User: What surface of the target, an (S)-ureidoglycine aminohydrolase cupin domain-containing protein, does this antibody Fv cover?

Target sequence: MKVQKLAQPASIKSLEDWGSVAGVPGTDAIQLSGLQTVIPGKEDIDSGIFACTAGSYRRGVKQAEIMHFLEGIGSFTPDGEATLTFKPGDTFFFAANTQGTWVMDTPMRKLYVIFDATAES

Starting design: VH: QVQLVQSGAEVKKPGSSVKVSCKASGGTIIFYSISWVRQAPGQGLEYLGYIKMNTLETNYNEKFKGRVTITADKSTSTAYMELSSLRSEDTAVYYCARKNEFRHVPDGGLDVWGQGTMVTVSS VL: DVVMTQSPLSLPVTLGQPASISCRSSQSLLDIDGDNYLNWFQQRPGQSPRRLIYKASNRASGVPDRFSGSGSGTDFTLKISRVEAEDVGVYYCMQTLQVPYTFGQGTKLEIK

Predicted complex (target, then binder):
Amino acid sequence: MKVQKLAQPASIKSLEDWGSVAGVPGTDAIQLSGLQTVIPGKEDIDSGIFACTAGSYRRGVKQAEIMHFLEGIGSFTPDGEATLTFKPGDTFFFAANTQGTWVMDTPMRKLYVIFDATAES
Amino acid sequence: QVQLVQSGAEVKKPGSSVKVSCKASGGTIIFYSISWVRQAPGQGLEYLGYIKMNTLETNYNEKFKGRVTITADKSTSTAYMELSSLRSEDTAVYYCARKNEFRHVPDGGLDVWGQGTMVTVSS
Amino acid sequence: DVVMTQSPLSLPVTLGQPASISCRSSQSLLDIDGDNYLNWFQQRPGQSPRRLIYKASNRASGVPDRFSGSGSGTDFTLKISRVEAEDVGVYYCMQTLQVPYTFGQGTKLEIK
Repeated sequence: MKVQKLAQPASIKSLEDWGSVAGVPGTDAIQLSGLQTVIPGKEDIDSGIFACTAGSYRRGVKQAEIMHFLEGIGSFTPDGEATLTFKPGDTFFFAANTQGTWVMDTPMRKLYVIFDATAES
Repeated sequence: QVQLVQSGAEVKKPGSSVKVSCKASGGTIIFYSISWVRQAPGQGLEYLGYIKMNTLETNYNEKFKGRVTITADKSTSTAYMELSSLRSEDTAVYYCARKNEFRHVPDGGLDVWGQGTMVTVSS
Repeated sequence: DVVMTQSPLSLPVTLGQPASISCRSSQSLLDIDGDNYLNWFQQRPGQSPRRLIYKASNRASGVPDRFSGSGSGTDFTLKISRVEAEDVGVYYCMQTLQVPYTFGQGTKLEIK
């Protein structure tokens, strides 16, 4: 299969339970769900739909990431940098080893691609 | 509901090799690694190494490096562990277990275990 | 290698009473993501290990809420609030921060 279509990703109702992550101290855990896609021949690329409940947590992804927000409002504060807000339609481009704190003011859903940008190319 | 099903028990002579298989069924394994762990009779758990199912990258416990080889076949969702130059102290149950390599939710590992494969090394 | 030390190694407990198992690591298990990569497993007699706790304090799916984990850095604890007959077995801690991954020696829980 050379082409995989993910139709209307903002509207997909049956996301897989991806468990939870601990919130920042003094806050509730964040519940996660999603749907992974597989690119044949590039299985080390992690892509799909990520969704989570409102709250605040530390970003755990260590690789480079591109994400396009489908739902939700909030912000990301990279360690030592100014806060960046997001809303549906925004796209963030993360370099490898970008650490920081998410604040989701509402539930969020994104289309994402995580990949190893430190590999020689 | 992913299951890991291992190959059957083996009886081997000292100096020979054994190859144990671990087949995943009931879900995708591509975003996981398969770890191998052994347990000698009446003893604790001992880590051998892993293979990442997407990249086939391996890592071995140095204690076993040179005698253990871990491989996989992506098309069958099967990992293999081969231990060479067997000795009587290699008599153990050998387990496979998967570790979530999921980058959004790193869960720390070993959520699903195989049923174990008894390997007996005797003269 | 990270050395994992459990105590006690043998734990006789009266049914319905609490039990507590300690695990100490030779190095901090706290990663830059703020999580401690310490796991707890239960092995019932004749069975494969079963994950109870991951990342120090998160209960795995299907694990009764009488099991809880706590701790950070180098010192970790598994607690069973009310021991039941089905809890008999050996409990292992395991670190998954640094390769090679390593286990504690095991704690045998018995009903006395």

Model: It covers strands bearing target W18, Q36, D46, F50, Y112 and I114, along with loops carrying the acidic E43 and D44 and the basic K62. Heavy CDR-H3 meets the hydrophobic strand residues, CDR-H1 and CDR-H2 face the acidic stretch, and light CDR-L1 reaches target K62 and Q99.

All structures and binding outcomes here are computed predictions, not measurements. Antibody residues are marked heavy or light and numbered sequentially along each chain; unmarked residues are the target's.

User: What do heavy I29S and heavy R103H do in the first trial?

Model: They are expected to enhance affinity greatly, and both carry forward into the running best. In CDR-H1, heavy I29 has no stable contact, whereas serine hydrogen-bonds to target Q36. In CDR-H3, histidine trades arginine's bond to the target D44 backbone for one to D46, staying against Q63 and I114. Heavy T28 also gains a bond to target E16. Shorter polar side chains may fit better, though neither mutation is tested alone.

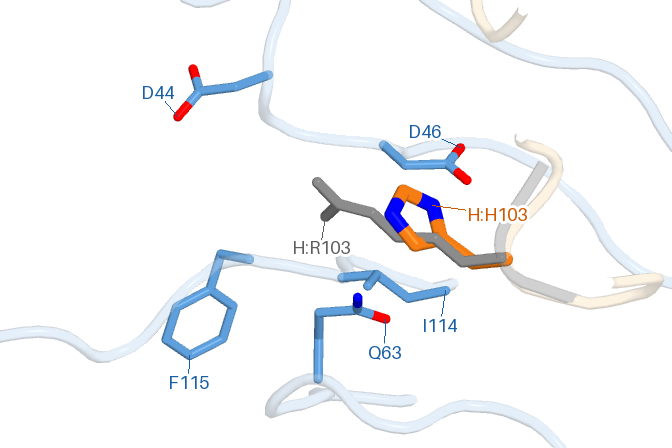
Heavy R103H, with the old side chain gray, the new one orange, and target D44, D46, Q63, I114 and F115 blue. Only one of the repeated predictions is pictured each time, with dashes for its possible hydrogen bonds; the discussion ignores those that don't recur across predictions.

User: What about adding heavy T55K and heavy V105E?

Model: This pair is expected to reduce affinity. In CDR-H2, lysine adds a salt bridge to threonine's contact with target D44. Glutamate rests against target V21, whereas valine skims W18, S20 and L32. Placing a charge in these largely nonpolar surroundings may cost more than the bridge returns.

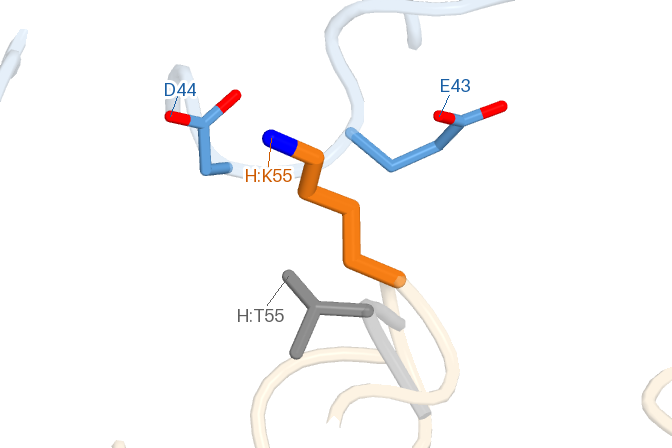
Heavy T55K beside target E43 and D44.

User: And heavy F31K with heavy H103Y?

Model: A large reduction in affinity is expected. Lysine bonds to the backbone of target E43 and I45 but removes the ring lying against Q36, I45 and D46. Tyrosine exchanges histidine's bond to target D46 for one to the D44 backbone. The new bonds apparently cannot replace what is lost.

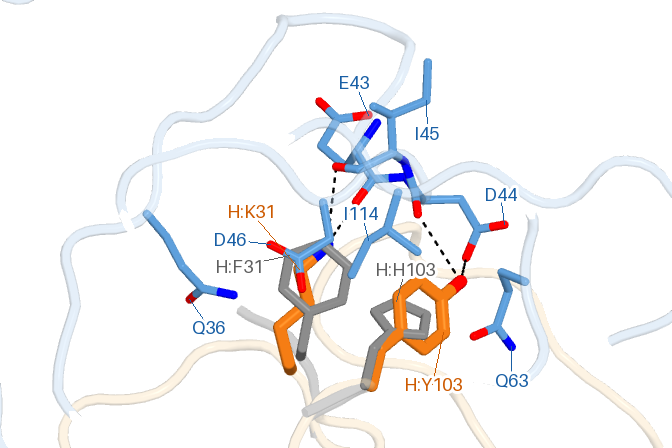
Heavy H103Y and heavy F31K among target Q36, E43, D44, I45 and D46.

User: How do heavy S29W and light D31I fare?

Model: They are expected to reduce affinity. Neither new side chain keeps a stable contact, so serine's bond to target Q36 and aspartate's salt bridge with K62 disappear. Light D33 loses its own bridge to that lysine too. These polar partners seem poorly served by hydrophobic replacements.

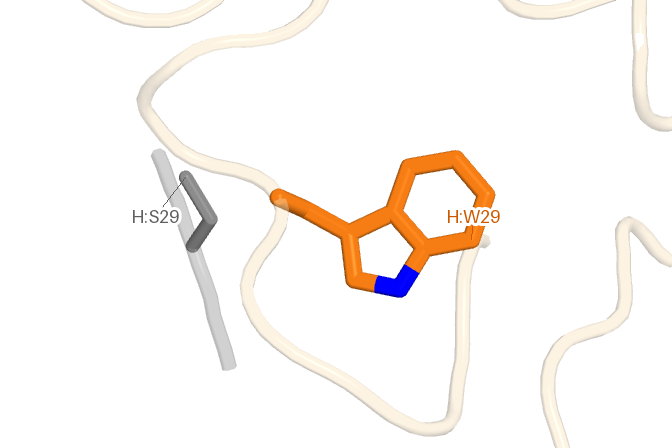
Heavy S29W, with the old binder overlaid on the new pose and no target residue near enough to draw.

User: What happens with heavy H104Y and light I32H?

Model: Expected affinity falls below that of the running best. Heavy H104 nestles against target W18, F50, V61 and Y112; tyrosine reaches further, hydrogen-bonding to E65 and K110. Light position 32 keeps its backbone bond to target Q99, but light D33 loses its bridge to K62, which may offset the gains.

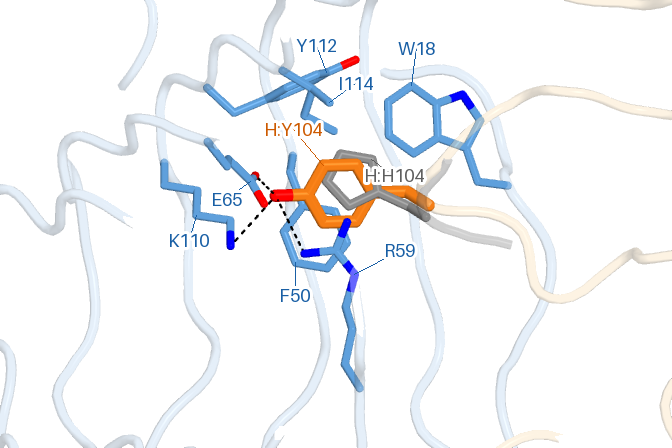
Heavy H104Y among target W18, F50, E65, K110 and Y112.

User: Suppose the mutations are heavy T28V and heavy F31W?

Model: Affinity is expected to stay about the same, and neither is kept. Valine lacks the hydroxyl for threonine's bond to target E16. Tryptophan retains target I45 and D46 while trading Q36 for E43 and D44. Both changes may be tolerated, or their effects may cancel.

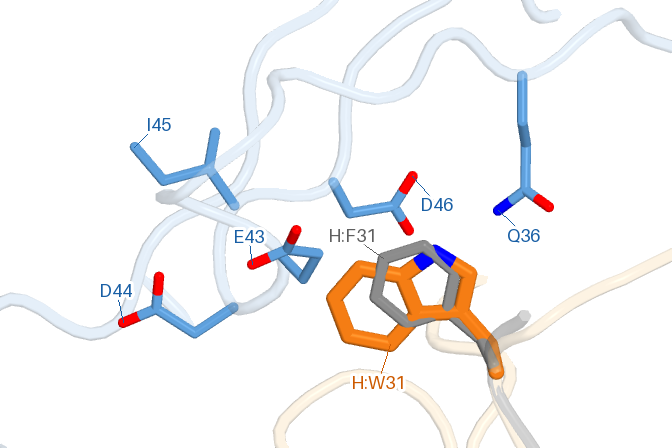
Heavy F31W with target Q36, E43, D44, I45 and D46.

User: What comes of heavy P106S with light I32V?

Model: This trial is expected to reduce affinity. Proline only grazes target G60, serine finds no lasting partner, and valine preserves the backbone bond to Q99. The contacts explain little here; proline's rigidity may help shape CDR-H3.

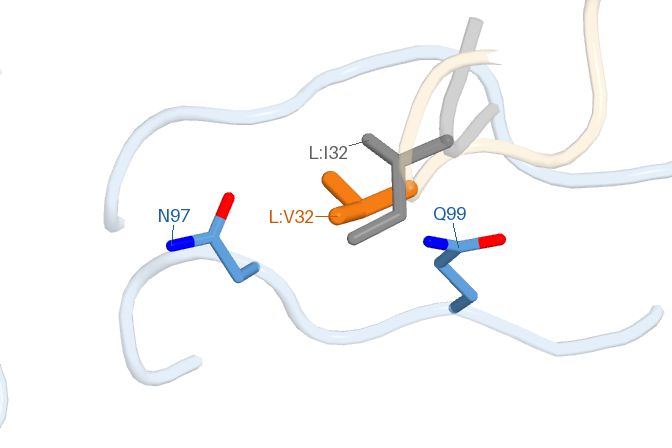
Light I32V near target N97 and Q99.

User: And heavy F102Y plus heavy H103T?

Model: Together they are expected to reduce affinity sharply. The ring at heavy position 102 moves from target W18 to Q36. Threonine still hydrogen-bonds to target D46 but lacks histidine's packing against D46 and Q63, suggesting that the bond alone is insufficient, although either mutation could be responsible.

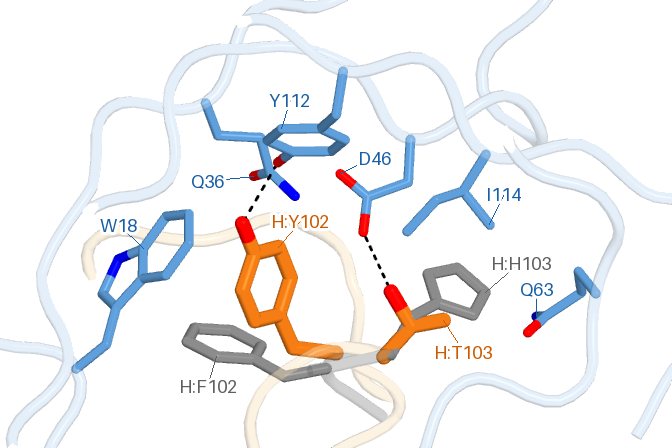
Heavy H103T and heavy F102Y with target W18, Q36, D46, Q63 and I114.

User: What if heavy H103T comes with heavy F31K?

Model: Again, expected affinity is greatly reduced. Lysine only brushes the area that phenylalanine covers, and threonine makes the same diminished contacts. Nearby, heavy T28 loses target E16, and heavy I30 loses V38 and E43, so CDR-H1 appears to loosen.

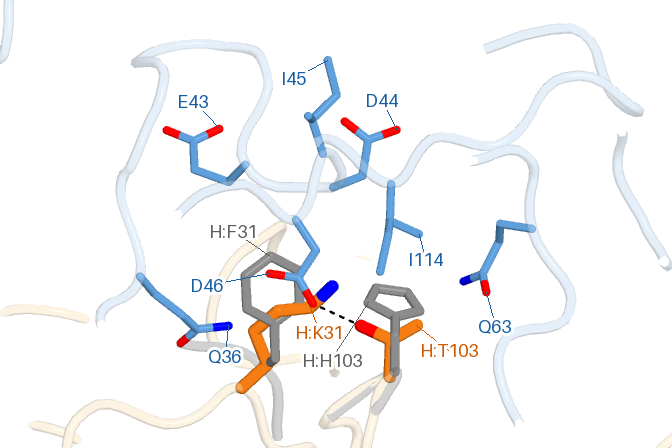
Heavy H103T and heavy F31K with target Q36, D44, D46, Q63 and I114.

User: How does heavy H104Y do alongside heavy P106L?

Model: The combination is expected to reduce affinity. Tyrosine again adds bonds to target E65 and K110, while leucine loses proline's faint contact with G60. Salt bridges vanish between light D33 and target K62, and between heavy framework K74 and target E43. The larger ring may be accommodated at the expense of contacts elsewhere.

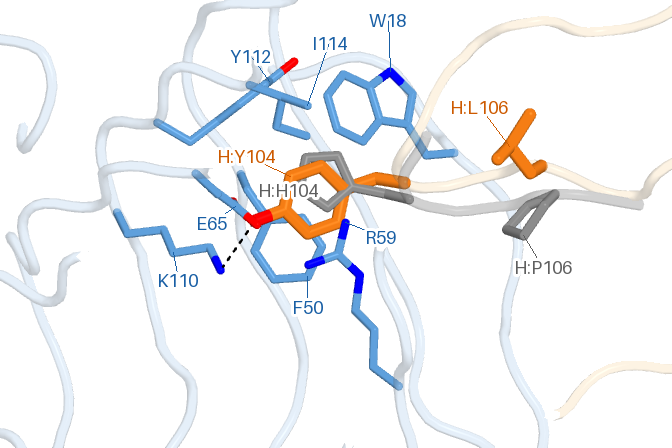
Heavy H104Y and heavy P106L with target W18, F50, E65 and K110.

User: What about heavy H104R and heavy V105W?

Model: Reduced affinity is expected. Arginine forms a salt bridge with target E65, but gives up histidine's contact with W18 and approaches the positive K110. Tryptophan lies against target L32 and F50, making fuller contact than valine, while heavy S29 loses its bond to Q36. Charge repulsion may contribute to the result.

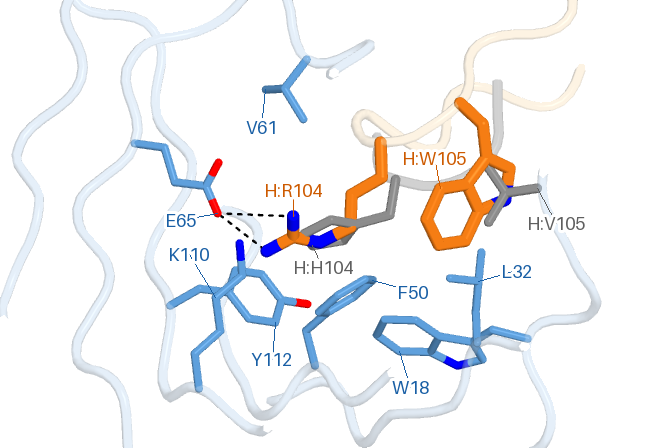
Heavy H104R and heavy V105W with target W18, L32, F50, E65 and K110.

User: What follows from heavy F31L and heavy N54D?

Model: They are expected to reduce affinity substantially. Leucine keeps target Q36 and D46 but loses I45. In CDR-H2, asparagine hydrogen-bonds to the target E43 backbone; aspartate loses that bond and brings a negative charge toward an acidic loop, which probably repels it.

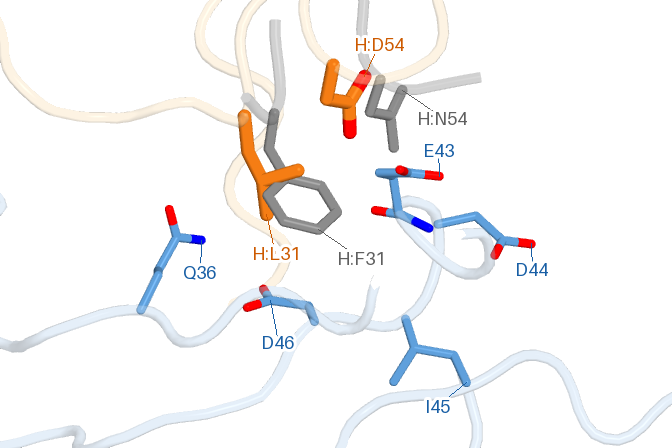
Heavy F31L and heavy N54D beside target Q36, E43, D44, I45 and D46.

User: And heavy S29T with light Y37L?

Model: These mutations are expected to reduce affinity. Threonine preserves serine's bond to target Q36, and leucine loses only tyrosine's glancing contact with K62. Such small contact changes leave the cause unclear.

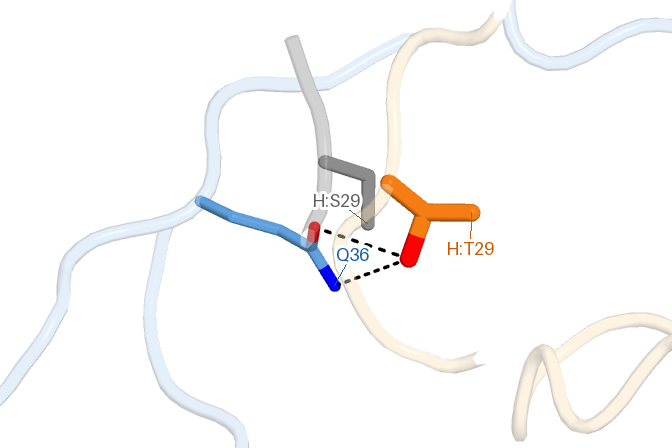
Heavy S29T next to target Q36.

User: How do heavy F102L and light D33F fare?

Model: They are expected to enhance affinity, and both join the running best. Light D33 gives up its salt bridge with target K62, but phenylalanine spreads across G60, V61, K62, N97 and Q99, its backbone bonding to Q99. Leucine keeps target W18 and adds Q36. Heavy H103 gains a bond to target Q63 and heavy H104 one to R59, although heavy K74 loses its bridge to E43. Broader packing plausibly outweighs the lost charge pairs, with credit belonging to the mutations jointly.

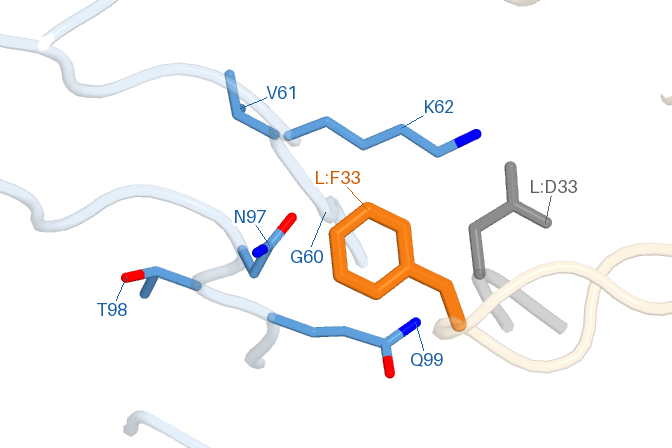
Light D33F with target G60, V61, K62, N97, T98 and Q99.

User: Which design ranks best overall?

Model: The one carrying heavy I29S, heavy F102L, heavy R103H and light D33F. Together these are expected to enhance affinity greatly over the start, and the interface is predicted with confidence.

Its sequence: VH: QVQLVQSGAEVKKPGSSVKVSCKASGGTSIFYSISWVRQAPGQGLEYLGYIKMNTLETNYNEKFKGRVTITADKSTSTAYMELSSLRSEDTAVYYCARKNELHHVPDGGLDVWGQGTMVTVSS VL: DVVMTQSPLSLPVTLGQPASISCRSSQSLLDIFGDNYLNWFQQRPGQSPRRLIYKASNRASGVPDRFSGSGSGTDFTLKISRVEAEDVGVYYCMQTLQVPYTFGQGTKLEIK

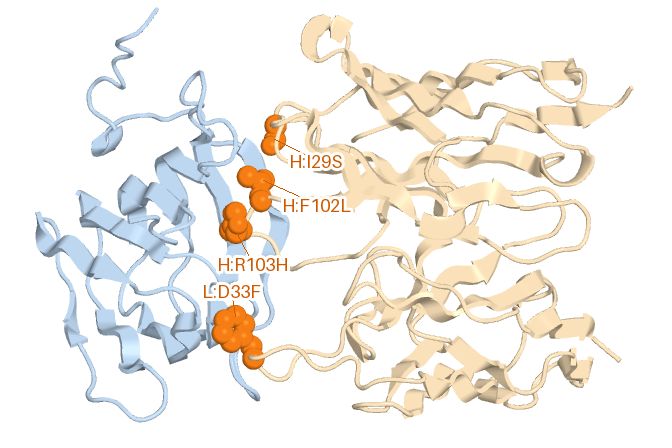
The whole final complex, with the target pale blue, the binder pale orange and side chains differing from the start as orange spheres.

User: What does this target want from a binder?

Model: The predictions favor histidines at heavy 103 and 104, the first bonding to target D46 and Q63, the second sitting among W18, F50 and Y112 while bonding to R59 and K110. Around them, they favor leucine at heavy 102, proline at heavy 106, an aromatic ring at heavy 31 against target I45, serine at heavy 29 and a neutral hydrogen-bond donor at heavy 54. On the light chain, they favor aspartate at 31 for target K62, with phenylalanine at 33 covering the neighboring surface.

Because the mutations come in pairs, these preferences are inferences. The same caution applies to what the predictions disfavor: tyrosine or threonine at heavy 103, larger residues at heavy 104, loss of the ring at heavy 31, and negative charge at heavy 54 or 105. An added hydrogen bond or salt bridge does not reliably enhance predicted affinity when the surrounding fit suffers.